Researcher: The target is Serralysin C: MSSIESLPTGGTWTHPENSPPTLRGTDQRERLEAKRGEPSVLIGGGGADQLVGRQGENIFKYEKSTDSLSDDPDTLLNFNPKEDEIDVSGVLKDNNISAINIQSGPPVEVGDVQLTHEFGVSTLNIKVNPEGPNFSVRVDGVHLLPQHINFFHSD
The starting nanobody, numbered sequentially along its chain, is: QVQLQESGGGLVQAGGSLRLSCAASGTSGEIVRMGWYRQAPGKEREFVAAINLDGNTDYADSVKGRFTISRDNAKNTVYLQMNSLKPEDTAVYYCAVNIISLDGNDLHPYWGQGTQVTVSS

Modeller: Every structure and outcome here is computed, not measured.

Researcher: The first step changes the binder's serine 28 to threonine, leucine 53 to methionine, asparagine 98 to arginine and aspartate 103 to arginine. Leu53 touches target Leu77 and Asn78, Asn98 hydrogen-bonds to target Asp140, and the others make little contact. What happens?

Modeller: Predicted binding is stronger, giving a new baseline. Arg98, in CDR3, forms a salt bridge with Asp140 and reaches target Phe119 and Val121. Met53 rests on Asn78, Arg103 meets target Ile4, and Thr28 stays clear. The charge pair plausibly helps, but no edit is isolated.

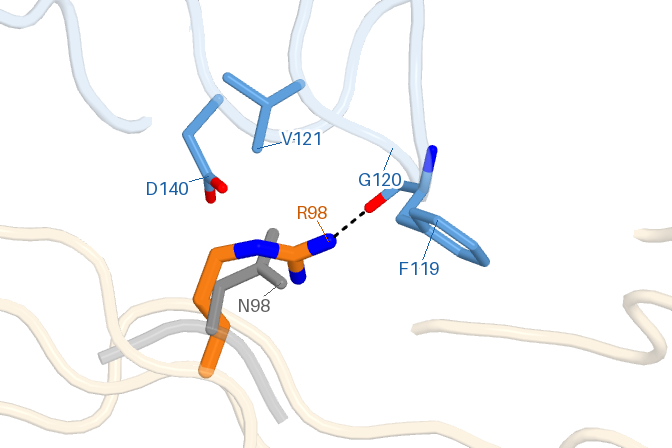
Asparagine 98 to arginine near target Phe119, Val121 and Asp140, with the old side chain gray, the new orange and the target blue. Here and below, any dashes link polar atoms that lie close in one sampled model; the discussion ignores those that don't recur across predictions.

Researcher: What about isoleucine 100 to leucine? It packs against target Gln50, Thr75 and Leu77.

Modeller: The design is far less likely to bind, by the model, and is dropped. No reliable pose emerges. Both residues are hydrophobic and equal in size, so isoleucine's branching may be what fits.

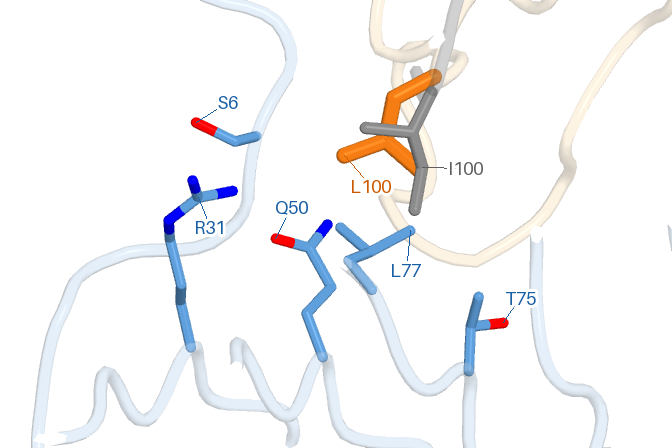
Isoleucine 100 to leucine near target Gln50, Thr75 and Leu77.

Researcher: Next is asparagine 105 to threonine, in CDR3. It hydrogen-bonds to the target backbone at Asp49, Pro73 and Arg138, and touches Thr75.

Modeller: The modelled interaction gets stronger, and threonine stays. It keeps the Pro73 and Arg138 bonds, packs against target Ala48 and Asp49, and bonds through its backbone to Thr75. A compact polar side chain seems to suit this spot.

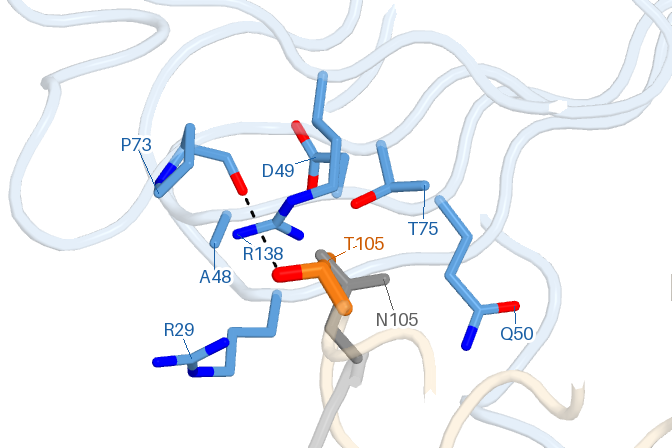
Asparagine 105 to threonine near target Ala48, Asp49, Pro73, Thr75 and Arg138.

Researcher: And arginine 33 to threonine, in CDR1? It lies against target Gly141.

Modeller: This is predicted to boost binding and joins the baseline. Thr33 hydrogen-bonds to target Asp140. With binder Arg98 already pairing with that acid, a small neutral partner may fit better than another arginine.

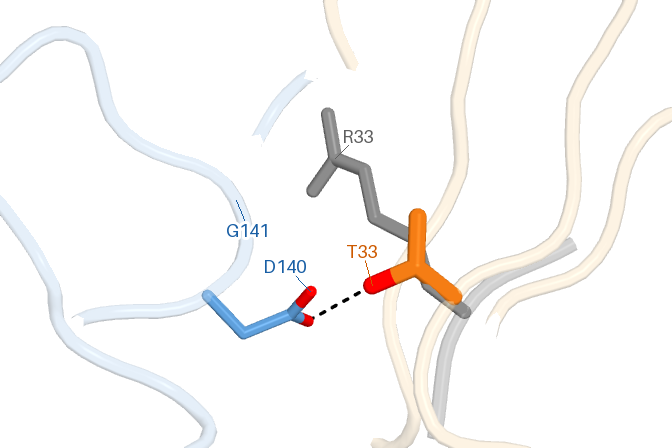
Arginine 33 to threonine near target Asp140 and Gly141.

Researcher: Aspartate 106 only grazes target Arg138. How does aspartate 106 to glutamate fare?

Modeller: Predicted binding is stronger, so it carries forward. Glu106 also just brushes Arg138, while binder Leu102 gains contact with target Glu5. A longer acid might sit better near the arginine, but the contacts don't settle it.

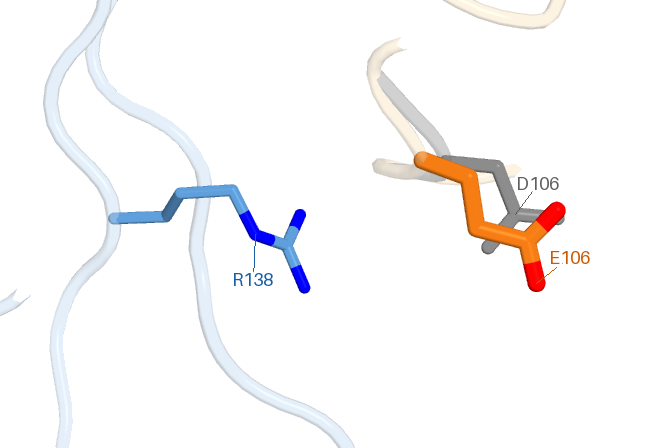
Aspartate 106 to glutamate near target Arg138.

Researcher: Now aspartate 54 to glutamine, in CDR2. It forms salt bridges with target Arg36 and Arg54 and hydrogen-bonds to Asn78.

Modeller: The modelled interaction gets much weaker, so aspartate stays. Glutamine touches target Arg54 and Asn78 and bonds to the backbone of Gly53, but the salt bridges vanish. A neutral amide apparently cannot replace the charge.

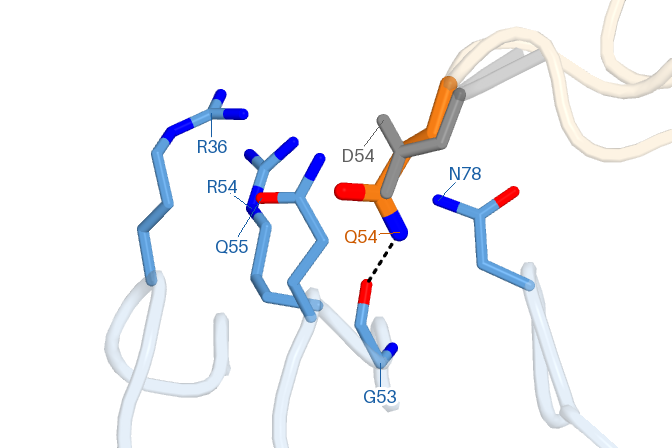
Aspartate 54 to glutamine near target Arg36, Gly53, Arg54 and Asn78.

Researcher: What of threonine 105 to aspartate? Threonine touches target Ala48 and Asp49 and bonds to Pro73, Thr75 and Arg138.

Modeller: That is predicted to diminish binding and is discarded. Asp105 merely skims target Arg29 and Arg138, and binder Ser101 and Gly104 lose their backbone bonds to target Gln50. A carboxylate cannot donate a hydrogen bond to a backbone carbonyl, which may unseat the loop.

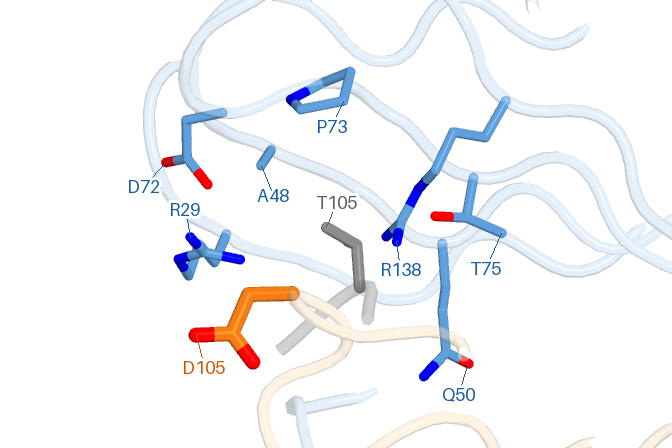
Threonine 105 to aspartate near target Arg29, Gln50, Pro73 and Arg138.

Researcher: This step pairs asparagine 56 to aspartate with aspartate 58 to tyrosine. Neither CDR2 residue has a lasting target contact.

Modeller: The design is more likely to bind, by the model, and both edits are kept. Tyr58 packs against target Pro81, while Asp56 remains out of contact. Aromatic rings pack well on proline, though the effects of these edits cannot be separated.

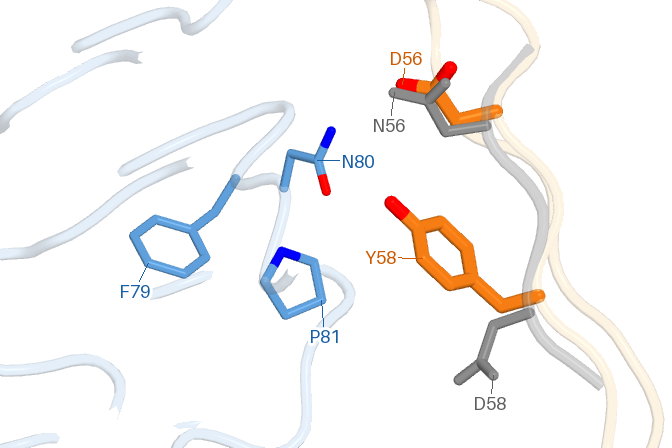
Aspartate 58 to tyrosine and asparagine 56 to aspartate near target Phe79, Asn80 and Pro81.

Researcher: How about threonine 33 to arginine with leucine 102 to isoleucine? Thr33 bonds to target Asp140, while Leu102 touches target Ser6 and pairs backbones with Leu7.

Modeller: Predicted binding is much weaker, and neither is kept. Yet Arg33 forms a salt bridge with Asp140, and Ile102 retains leucine's contacts and adds target Glu5. Binder Arg98 loses contact with target Gly120, so the arginines may crowd each other, but either edit could be responsible.

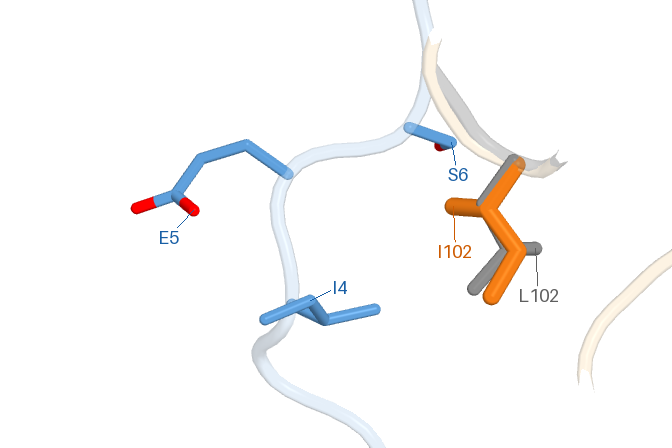
Leucine 102 to isoleucine near target Ile4, Glu5 and Ser6.

Researcher: Then threonine 105 to lysine? Threonine nestles against target Ala48, Asp49 and Asp74, with its hydrogen bonds in place.

Modeller: The modelled interaction gets far weaker, so threonine remains. There is no dependable pose to inspect. Despite the nearby acids, lysine may be too long for this space.

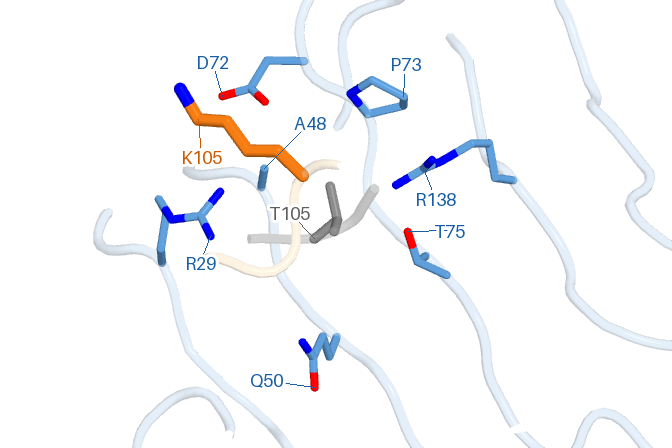
Threonine 105 to lysine near target Ala48, Asp72, Pro73 and Thr75.

Researcher: Next come glutamate 30 to tryptophan and methionine 53 to phenylalanine. Glu30 has a salt bridge with target Arg31, and Met53 now rests on target Leu77.

Modeller: Together they are predicted to diminish binding sharply, leaving the baseline unchanged. The complex has no trustworthy pose. Losing the charge pair, adding bulky rings, or both could be the cause.

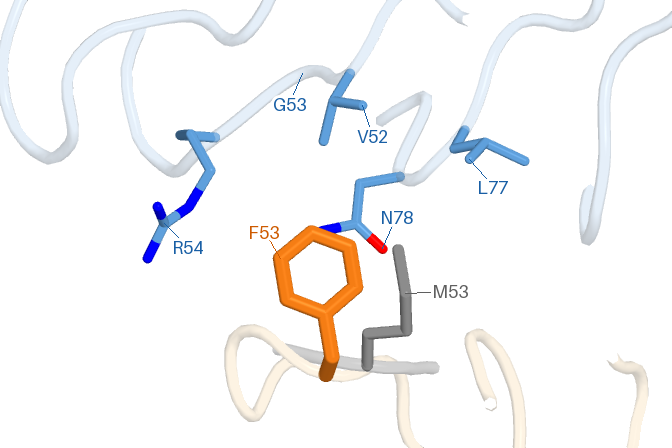
Methionine 53 to phenylalanine near target Val52, Leu77 and Asn78.

Researcher: What does aspartate 54 to histidine do? Aspartate still engages target Arg36, Arg54 and Asn78.

Modeller: It makes the design much less likely to bind, by the model, and is set aside. His54 only packs against Asn78. Being mostly neutral, it probably offers the arginines little.

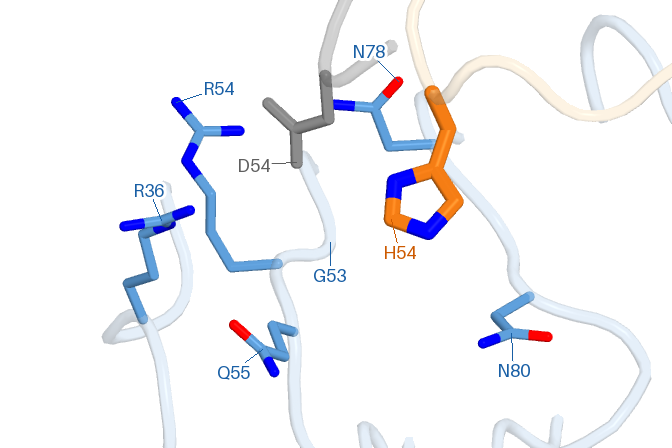
Aspartate 54 to histidine near target Arg36, Arg54 and Asn78.

Researcher: And aspartate 54 to glycine, from those same contacts?

Modeller: Predicted binding is far weaker, so aspartate is retained. Glycine hardly reaches target Asn78. Removing the side chain costs heavily too, which points to lost charge more than crowding.

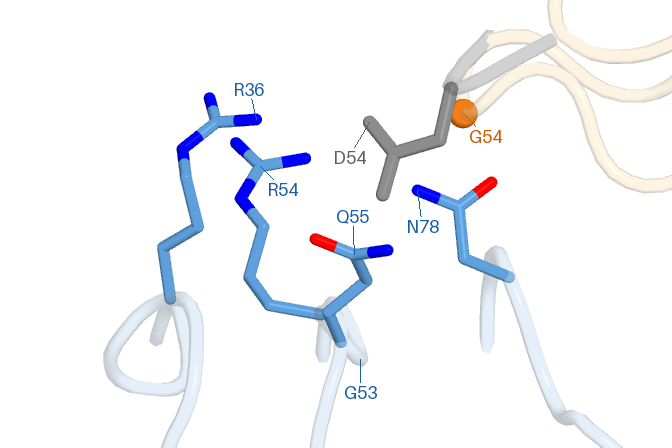
Aspartate 54 to glycine near target Arg36, Arg54 and Asn78.

Researcher: Consider glutamate 106 to arginine, where glutamate lightly touches target Arg138.

Modeller: The modelled interaction gets weaker, and glutamate stays. Arg106 makes equally faint contact. Repulsion from Arg138 could explain why acids are preferred.

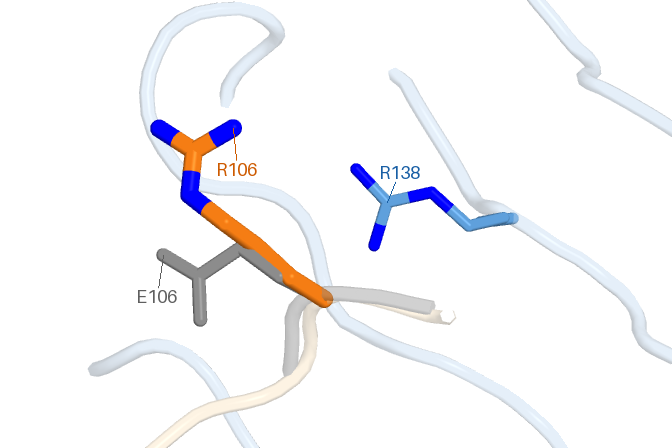
Glutamate 106 to arginine near target Arg138.

Researcher: What about isoleucine 99 to threonine? This CDR3 residue makes no regular contact with the target.

Modeller: The edit is predicted to boost binding and enters the baseline. Thr99 makes none either, so contacts don't explain the gain. It might influence the loop's shape.

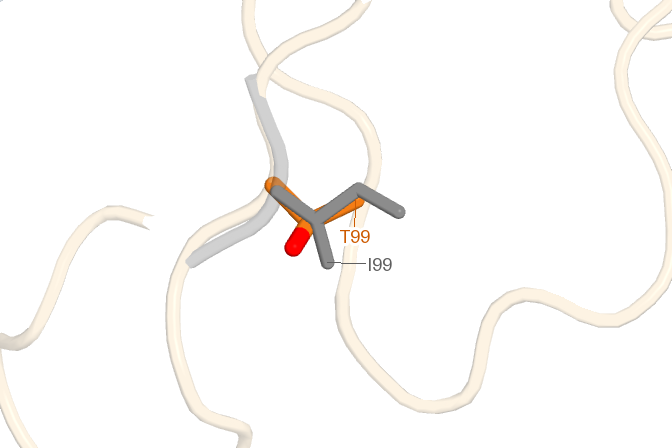
Isoleucine 99 to threonine, with no target residue close enough to draw.

Researcher: Now threonine 105 to asparagine. Threonine still touches target Ala48, Asp49 and Asp74 and bonds to Pro73, Thr75 and Arg138.

Modeller: Predicted binding is weaker, so the baseline stands. Asparagine keeps those bonds and adds others to the backbone of Ala48 and Asp49, but loses Asp74. Threonine's fit may matter more than extra hydrogen bonds.

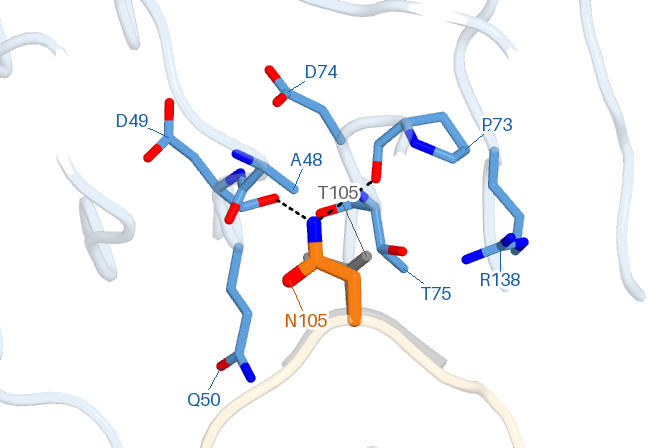
Threonine 105 to asparagine near target Ala48, Asp49, Pro73 and Asp74.

Researcher: And glycine 104 to arginine? Its backbone hydrogen-bonds to target Gln50.

Modeller: Predicted binding is essentially unchanged, and glycine stays. Arg104 keeps that bond and gains a salt bridge with target Asp72, but sits near target Arg29. Attraction and repulsion may cancel.

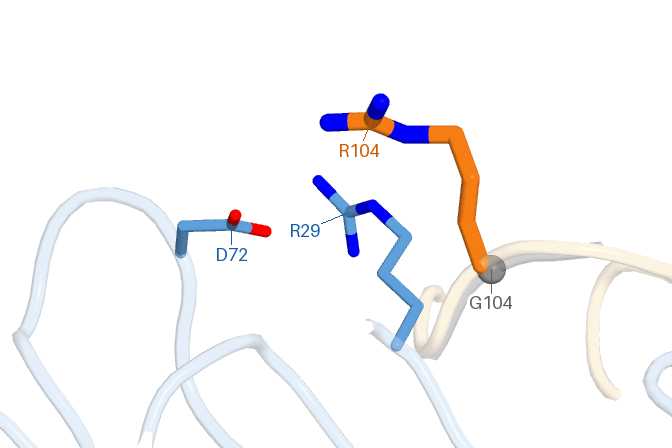
Glycine 104 to arginine near target Arg29 and Asp72.

Researcher: Which design is best overall?

Modeller: The baseline carrying Thr28, Thr33, Met53, Asp56, Tyr58, Arg98, Thr99, Arg103, Thr105 and Glu106. It is far more likely to bind than the start, by the model, and its predicted interface is confident: QVQLQESGGGLVQAGGSLRLSCAASGTTGEIVTMGWYRQAPGKEREFVAAINMDGDTYYADSVKGRFTISRDNAKNTVYLQMNSLKPEDTAVYYCAVRTISLRGTELHPYWGQGTQVTVSS

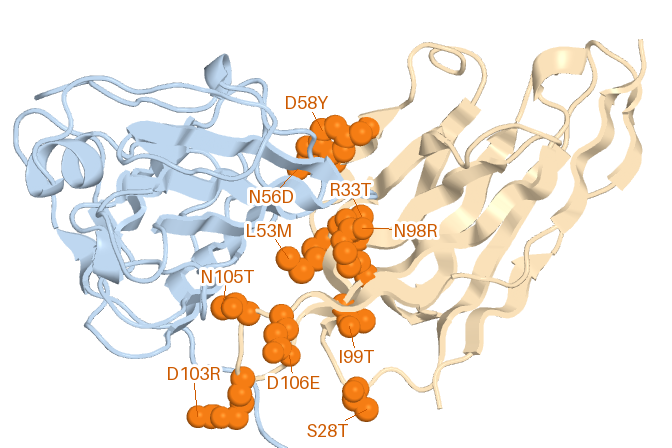
The final complex, with the target pale blue, the binder pale orange and changed side chains as orange spheres.

Researcher: What does this target want from a binder?

Modeller: The predictions favor an acid at binder position 54, facing target Arg36 and Arg54. In CDR3, they favor isoleucine at 100 against target Gln50, Thr75 and Leu77, and compact, neutral threonine at 105 among target Ala48, Asp49 and Pro73. Threonine at 33 suits target Asp140, while glutamate at 106 and threonine at 99 help for less clear reasons.

The best model also pairs binder Arg98 with target Asp140, Glu30 with target Arg31, Tyr58 with target Pro81 and Leu102 with the backbone of target Leu7, though none is tested alone.

The predictions argue against removing the charge at 54, leucine at 100, charged residues at 105 and arginine at 106. They also disfavor combining aromatics at 30 and 53, or Arg33 with Ile102. An extra salt bridge or hydrogen bond does not by itself ensure stronger predicted binding.